# Side-chain swaps in a minibinder against a stress-response A/B barrel protein

The target is a stress-response A/B barrel domain-containing protein from Micrococcales. Its site consists mainly of a β-strand and the loop leading into it, with a helix nearby.

Target sequence: MIRHVVMFQLTAAADSERAADISQMQERLGSLVGVVPGLKSMSLKPDLGLVEGHWDVVLVSEHDDNAALEAYQAHPAHLEVSAFIKSVTSSDRVAVDYEL

Starting binder, 94 residues: GWLVFPPEAERARERVARLLREAVREAGLEGVRIAVRLDAEYGGREPPTVRVVLRSRRARASLQMYLRRVEEEEDEAVRESLRRLIRFFRRFNR

A model of the two together, with the target as the first chain:
């Protein structure tokens, strides 16, 4: 089992737009579970907003193995969701993949 | 690659690679492969980024930063970003 973690910065400044973008990211990412083979779980959560320099949101997904993670990243359904995420986030990001 | 990026971009990539090697050595990080590459988003319309990757048998971590930010920052600011990535990676590389 591989856990995939990615942290993003949102580009919108207004709280209402940021909340709407987060909701759309959650809905679109969540829709991949049961569609993408080997994707076991998916979540996107906002940072608490209490510490300067923190990322805005964190994605956490779990995959059967590294091959499943690679297939997920290339899957057509994920590519559509990724295009939406790119439209609401900066290109700055940090990620980690690790074994459970 | 090379065909998409100006020469100053390759200099920035090499600078980050040098600073990363120094930070990895300073941290005593063993059994880790490193890579630093230039990325251009989709059709070249988005600002280019530098992607830093740390990989071991147990974990892979990456940091993506705008190339322009890296070019404008002092070495110590870039080092601090790389040290944070290494500390983050170590939490999962057990």
């Amino acid at each position: 089992m591989i856990r995939h973690v990615v942290m993003f910065q949102l580009t919108a400044a207004a709280d209402s737009e940021r909340a709407a973008d987060i909701s759309q990211m959650q809905e679109r990412l969540g829709s991949l579970v049961g569609v993408v083979p080997g994707l076991k779980s998916m979540s996107l959560k906002p940072d608490l907003g209490l510490v300067e320099g923190h990322w805005d949101v964190v994605l956490v997904s779990e995959h059967d193995d590294n091959a499943a993670l690679e297939a997920y990243q290339a899957h057509p359904a994920h590519l559509e969701v990724s295009a939406f995420i790119k439209s609401v986030t900066s290109s700055d990001r940090v990620a980690v993949d690790y074994e459970l | 690659g090379w065909l998409v990026f100006p020469p100053e971009a390759e200099r920035a990539r090499e600078r980050v690679a040098r600073l990363l090697r120094e930070a990895v050595r300073e941290a005593g990080l063993e059994g880790v492969r490193i890579a630093v590459r230039l990325d251009a988003e989709y059709g070249g319309r988005e600002p280019p980024t530098v992607r830093v990757v740390l990989r071991s048998r147990r974990a892979r971590a990456s940091l993506q930063m705008y190339l322009r930010r890296v070019e404008e920052e002092e070495d110590e600011a870039v080092r601090e970003s790389l040290r944070r990535l290494i500390r983050f990676f170590r939490r999962f590389n057990r």

The binder's third strand pairs with the target's strand: binder Arg60, Ser62 and Gln64 make backbone hydrogen bonds with target Asp97, Ala95 and Arg93, respectively. The binder's third helix rests against target Val94, Val96 and Tyr98.

All structures and binding effects here are computed, not measured. Each trial is made from and compared with the running best, initially the starting binder.

## Trial 1: R60A/L63G

On the binder's pairing strand, Arg60 forms a salt bridge with target Asp97, while Leu63 grazes target Trp55, Arg93 and Val94. If R60A/L63G were adopted, would it be worth keeping?

Result: No, predicted binding declines sharply, and the binder has no reliable placement. Glycine may loosen the strand, but the effects of the two swaps cannot be separated.

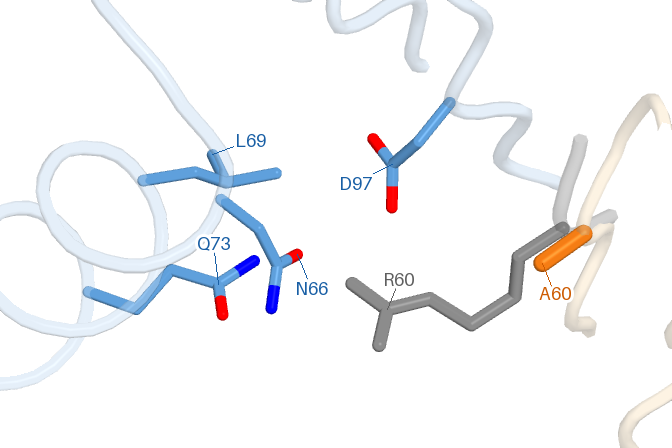
R60A beside target Asn66, Leu69, Gln73 and Asp97, with the old side chain gray, the new one orange and target residues blue. Here and below, any dashes link polar atoms that lie close in one sampled model; a bond that most other predictions lack is treated as absent in the text.

## Trial 2: F92Y

Phe92, in the binder's third helix, lies against target Val96 and Tyr98. Does F92Y impair binding?

Result: Yes, predicted binding is severely impaired, and no convincing complex emerges. Tyrosine adds only a hydroxyl, so this hydrophobic patch probably lacks either room or a hydrogen-bond partner for it.

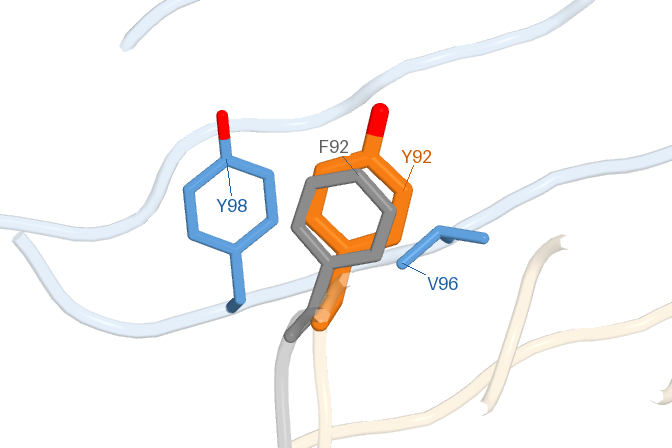
F92Y with target Val96 and Tyr98.

## Trial 3: Y66D

Tyr66, on the binder's pairing strand, leans on target Ser90 and Ser91. It hydrogen-bonds to the Ser91 backbone and, through its own backbone, to target Asp92. Y66D: keep or toss?

Result: Keep; predicted binding improves greatly, making this the running best. Asp66 hydrogen-bonds to target Ser91 and retains the backbone bond to Asp92. Binder Gln64 gains a hydrogen bond to the target's Ser91 backbone, while binder Phe88 loses touch with target Met7. A short polar side chain may let the strand settle better against the loop.

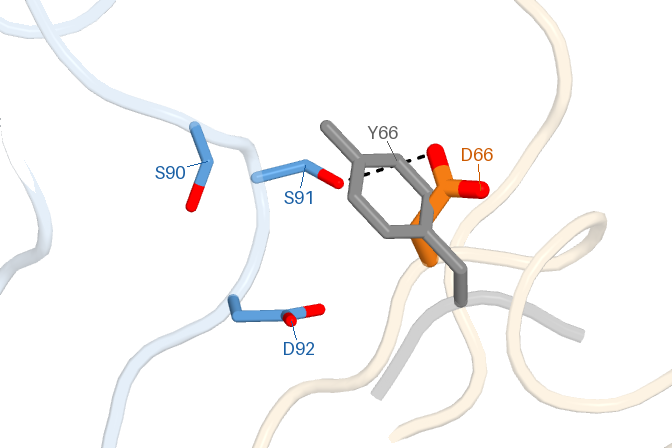
Y66D with target Ser90, Ser91 and Asp92.

## Trial 4: Q64E

Binder Gln64 now bonds to the backbone of target Ser91, besides pairing with and resting against target Arg93. Briefly, what does Q64E do to binding?

Result: It impairs predicted binding. Glu64 gains a salt bridge with target Arg93 but loses the Ser91 bond. Unlike glutamine, glutamate cannot donate a side-chain hydrogen bond, and the new charge pair apparently fails to compensate.

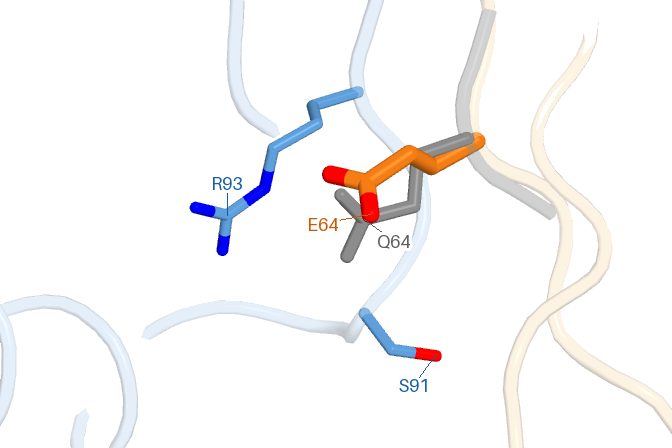
Q64E with target Ser91 and Arg93.

## Trial 5: S62R

Binder Ser62, in mid-strand, pairs backbone to backbone with target Ala95. Would S62R be worth keeping?

Result: No, computed binding declines. Arg62 preserves the pairing and adds packing against Ala95, so the contacts do not explain the loss. A long, charged side chain may be costly to accommodate here.

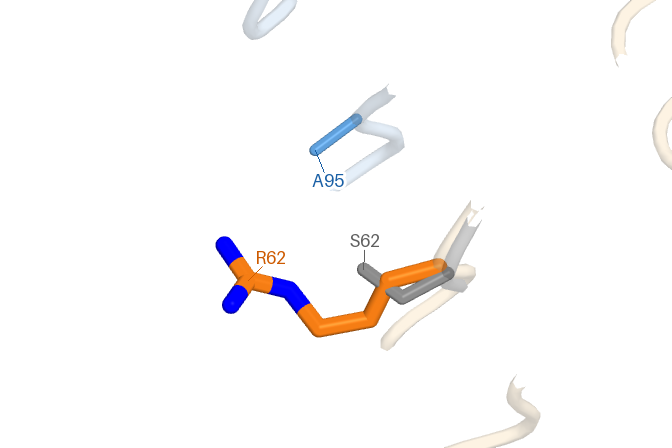
S62R with target Ala95.

## Trial 6: L63K

Binder Leu63 makes only glancing contact with target Trp55, Arg93 and Val94. Does L63K impair binding?

Result: Yes, modelled binding is impaired. Lys63 brushes the same residues, but neighbouring binder Gln64 loses its bond to target Ser91. Leucine may help to position the strand despite touching little of the target.

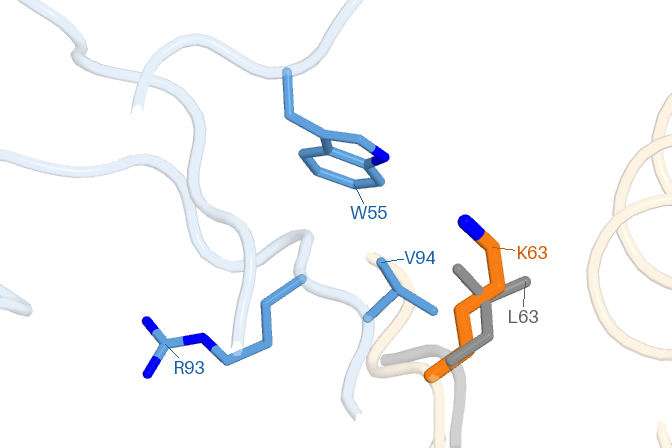
L63K with target Trp55, Arg93 and Val94.

## Trial 7: F88M/F92D

From the binder's third helix, Phe88 covers target Val94 and Val96, and Phe92 covers target Val96 and Tyr98. F88M/F92D: keep or toss?

Result: Toss; predicted binding worsens greatly, leaving no trustworthy bound arrangement. Removing both rings and putting a charge against nonpolar side chains probably disrupts the packing, though neither swap can be blamed alone.

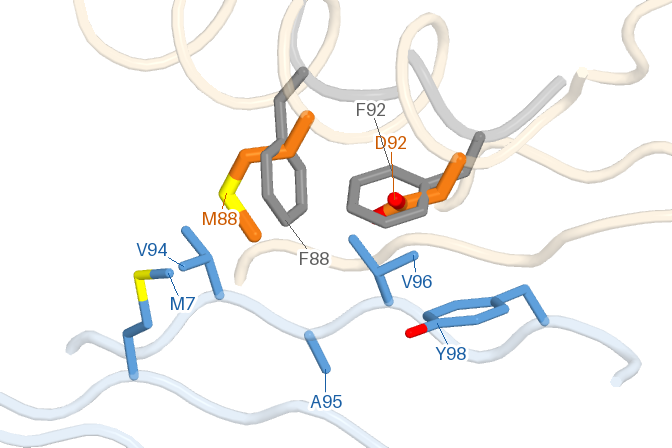
F88M/F92D with target Met7, Val94, Ala95, Val96 and Tyr98.

## Trial 8: S62R/Q64V

Binder Ser62 pairs with target Ala95, while binder Gln64 pairs with target Arg93 and bonds to Ser91. What does S62R/Q64V do to binding?

Result: It severely impairs predicted binding. The backbone pairing survives and Arg62 forms a salt bridge with target Asp97, but Val64 cannot make the Ser91 bond. The drop exceeds that of S62R alone, suggesting that losing the glutamine adds to the cost.

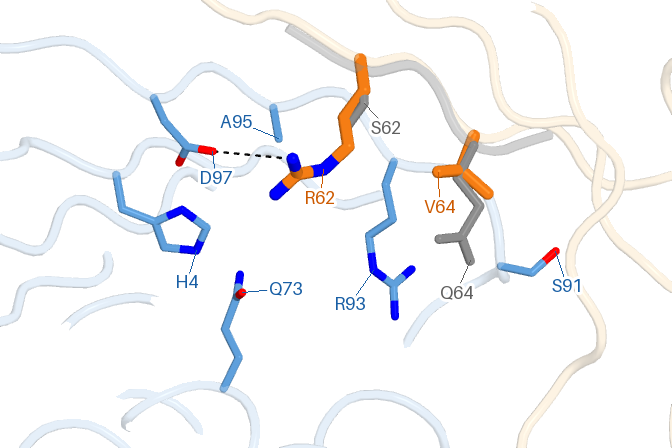
S62R/Q64V with target His4, Gln73, Ser91, Arg93, Ala95 and Asp97.

## Trial 9: G43D/S81R

Neither Gly43, in a binder loop, nor Ser81, in the binder's third helix, touches the target consistently. Would G43D/S81R be worth keeping?

Result: Yes, predicted binding improves, and both swaps join Y66D in the running best. Arg81 forms a salt bridge with target Asp92, while Asp43 makes no lasting contact. The bridge is a plausible cause, but neither swap is tested alone.

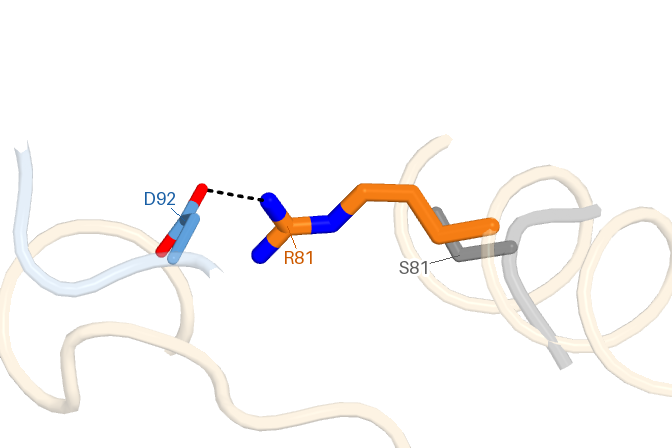
S81R with target Asp92.

## Trial 10: M65Y

Met65, on the binder's pairing strand, only skims target Asp92. Does M65Y impair binding?

Result: No; computed binding stays about the same, and the swap is not carried forward. Tyr65 grazes target Ser91 and Asp92, while binder Asp66 loses its hydrogen bonds to them and binder Arg81 loses its salt bridge. The contacts do not explain why these losses cost so little.

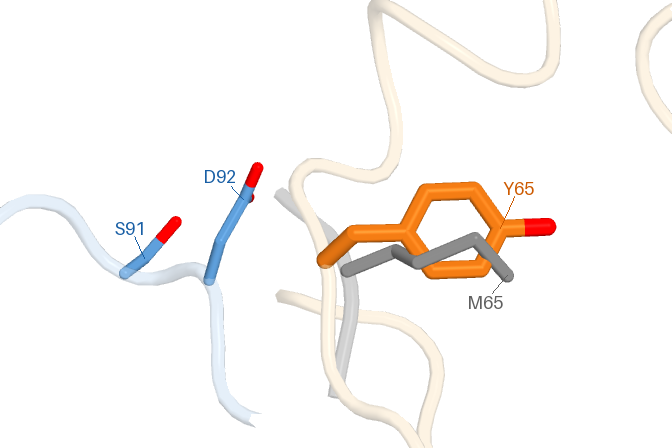
M65Y with target Ser91 and Asp92.

## Trial 11: R60Y/R69K

Binder Arg60 hydrogen-bonds to target Asn66 and meets target Asp97 through backbone pairing, packing and a salt bridge. Arg69, in the binder's second helix, bridges to target Asp92. R60Y/R69K: keep or toss?

Result: Toss; modelled binding is far worse. Lys69 preserves its salt bridge, whereas Tyr60 retains only the backbone pairing. A bulky ring may fit poorly there, though this trial does not isolate it.

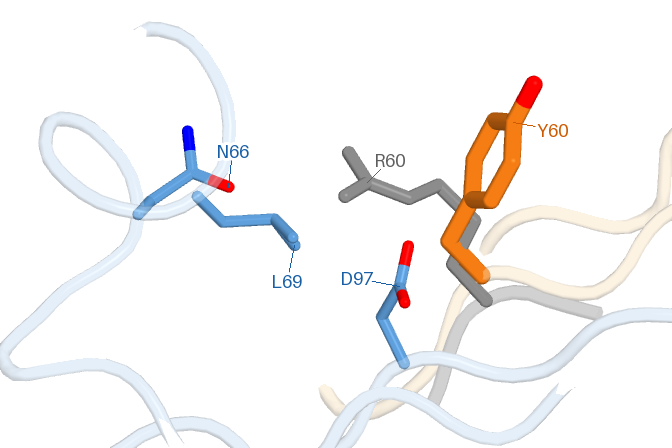
R60Y with target Asn66, Leu69 and Asp97.

## Trial 12: R60E

Binder Arg60 offers a positive charge to target Asp97 and a hydrogen bond to target Asn66. Briefly, how does R60E affect binding?

Result: It has little predicted effect, and the running best stands. Glu60 keeps the backbone pairing but loses the side-chain contacts and puts a negative charge near Asp97. That tolerance suggests the arginine's salt bridge is dispensable.

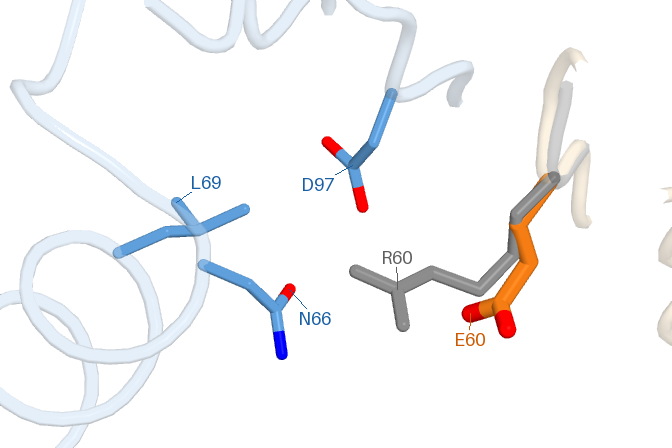
R60E with target Asn66, Leu69 and Asp97.

## Trial 13: S62V

Binder Ser62 holds target Ala95 through its backbone alone. If S62V were adopted, would it be worth keeping?

Result: Not especially; predicted binding barely changes, so serine stays. Val62 maintains the pairing, although binder Arg60 no longer rests against target Asp97. Compact, strand-friendly valine seems easier to accommodate here than arginine.

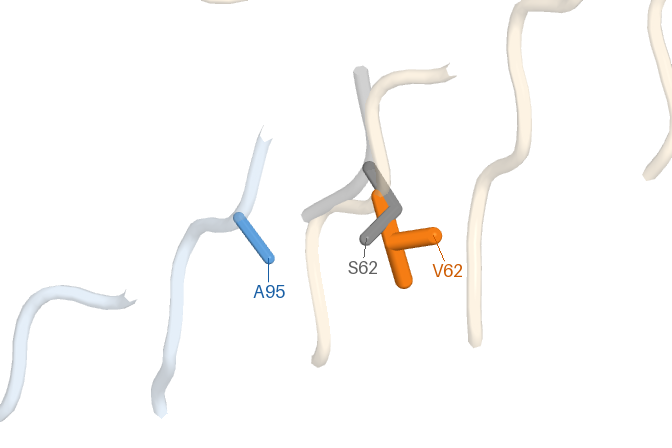
S62V with target Ala95.

## Trial 14: D43E

Asp43 sits in a binder loop with no persistent target contact. Does D43E impair binding?

Result: No; predicted binding is left essentially intact, and the running best keeps aspartate. Glu43 also finds no regular partner, so lengthening the side chain at constant charge probably changes little at the interface.

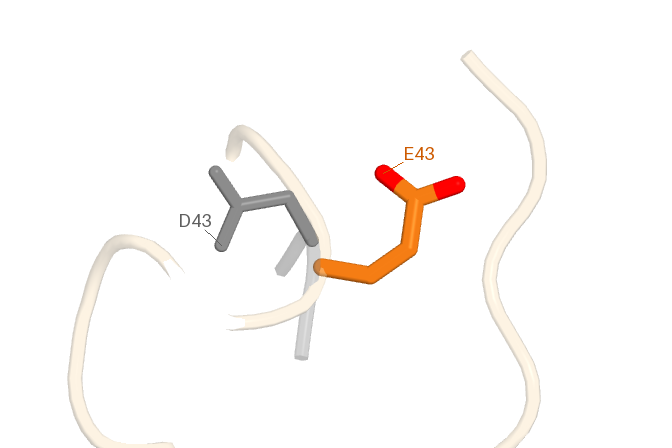
D43E, with no target residue close enough to be drawn.

## Trial 15: A59V

Ala59, on the binder's pairing strand, lightly touches target Val96 and Asp97. A59V: keep or toss?

Result: Keep; computed binding improves, and the swap enters the running best. Val59 brushes the same residues and also target Tyr98. With contacts this light, the gain may owe something to β-branched valine's preference for a strand conformation.

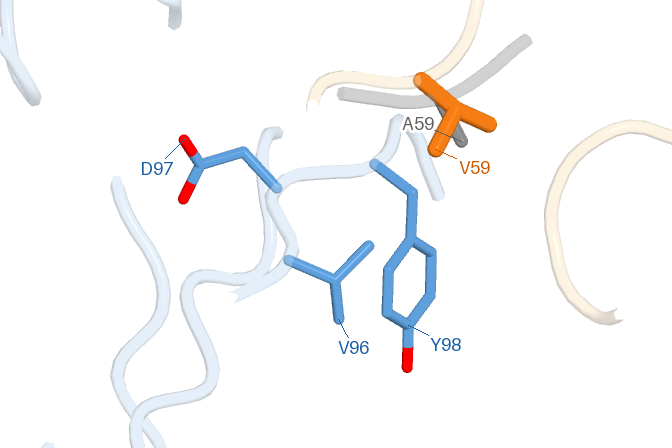
A59V with target Val96, Asp97 and Tyr98.

## Trial 16: R69K

Binder Arg69 reaches from the second helix to form a salt bridge with target Asp92. What does R69K alone do to binding?

Result: It has almost no predicted effect, and arginine stays. Lys69 only grazes Asp92, so this bridge appears optional, perhaps because binder Arg81 also engages that residue. This points to R60Y as the likelier problem in trial 11, although the running best has since changed.

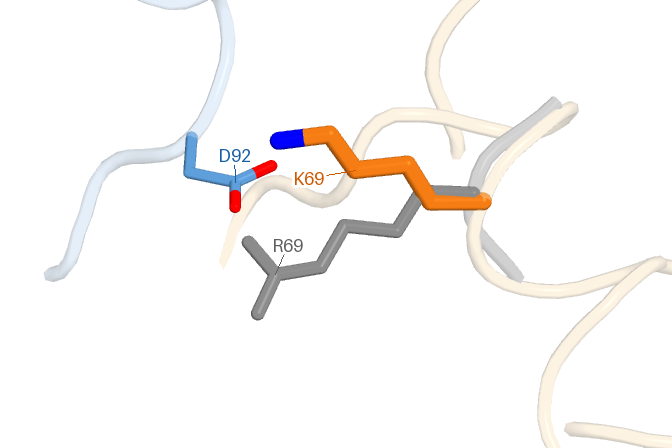
R69K with target Asp92.

## Trial 17: F92M

The ring of binder Phe92 spans target Val96 and Tyr98. Would F92M be worth keeping?

Result: No, modelled binding declines steeply. Met92 keeps contact with Tyr98 but not Val96, and binder Phe88 loses its packing against target Val94. Hydrophobicity alone seems insufficient: the flat ring may seat this whole stretch of helix.

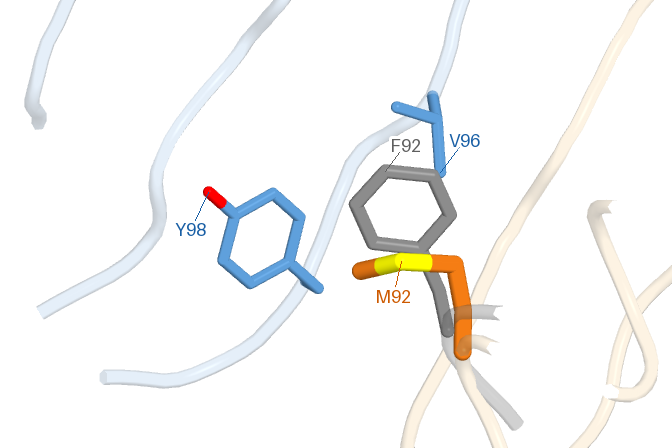
F92M with target Val96 and Tyr98.

## Trial 18: V59R

Binder Val59 sits just within reach of target Val96, Asp97 and Tyr98. Does V59R impair binding?

Result: Yes, predicted binding is greatly impaired. Arg59 lies against target Tyr98 and binder Phe88 regains target Met7, but binder Ala61 loses its contact with target Val96. The long, charged side chain may shift the strand away from the hydrophobic patch.

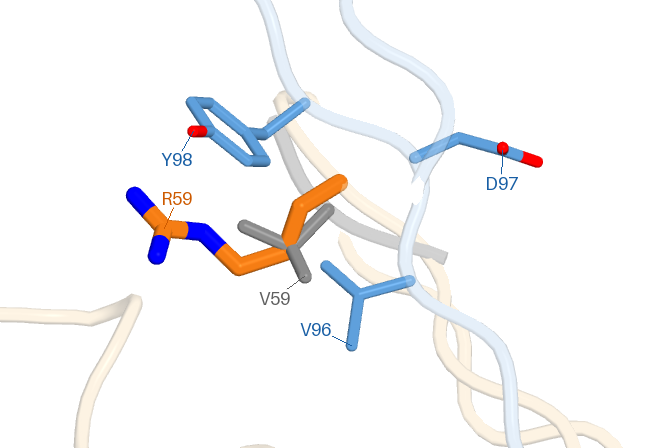
V59R with target Val96, Asp97 and Tyr98.

## Trial 19: R60Q/F92V

Binder Arg60 engages target Asn66 and Asp97, while binder Phe92 presses against target Val96 and Tyr98. R60Q/F92V: keep or toss?

Result: Toss; computed binding worsens sharply. Gln60 keeps only the backbone pairing. Val92 still reaches both partners, but binder Ala61 loses target Val96 and binder Phe88 loses target Val94. A salt bridge appears between binder Glu41 and target Lys86. Earlier single swaps suggest that the missing ring matters more, though this pair cannot establish it.

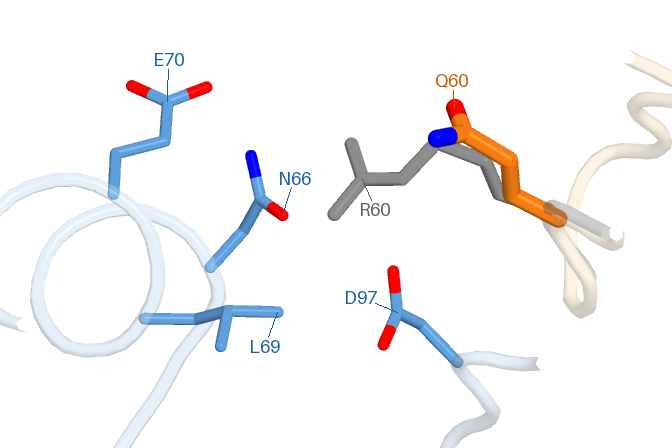
R60Q with target Asn66, Leu69, Glu70 and Asp97.

## The overall best design

The best design comes from trial 15 and carries G43D/A59V/Y66D/S81R. It is predicted to bind far better than the start, and its interface is modelled with confidence.

Final sequence: GWLVFPPEAERARERVARLLREAVREAGLEGVRIAVRLDAEYDGREPPTVRVVLRSRRVRASLQMDLRRVEEEEDEAVRERLRRLIRFFRRFNR

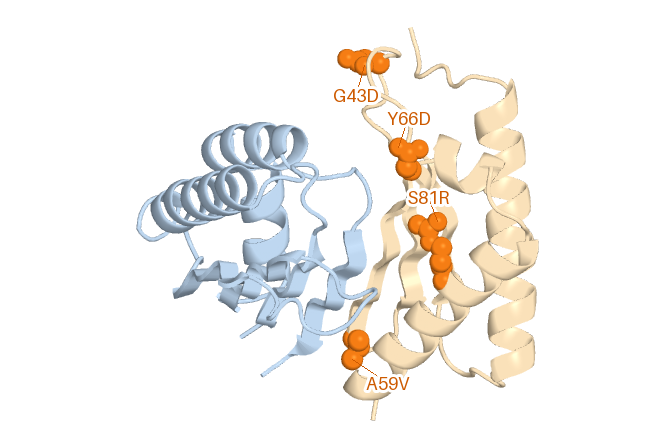
The whole final complex, with the target pale blue, the binder pale orange and side chains that differ from the start as orange spheres.

## What this target wants from a binder

The predictions favor a strand that pairs through binder positions 60, 62 and 64 with target Asp97, Ala95 and Arg93, while binder Ala61, Phe88 and Phe92 cover the patch formed by target Val94, Val96 and Tyr98. Binder position 92 appears to need phenylalanine, since even tyrosine and methionine fare far worse. Phe88 is never changed alone, so its requirements are less certain.

Along the binder strand, they favor valine at 59, a compact residue at 62, leucine at 63, and glutamine at 64 and aspartate at 66 for hydrogen bonds to target Ser91. Binder Arg81, facing target Asp92, is favored in combination with binder Asp43. The binder has some latitude, tolerating glutamate at 43 or 60, tyrosine at 65 and lysine at 69.

The predictions argue against arginine at binder positions 59 and 62, lysine at 63, and loss of the amide at 64. Here, an added salt bridge is not expected to make up for disturbed hydrophobic packing or for losing Gln64's hydrogen bond to the target loop.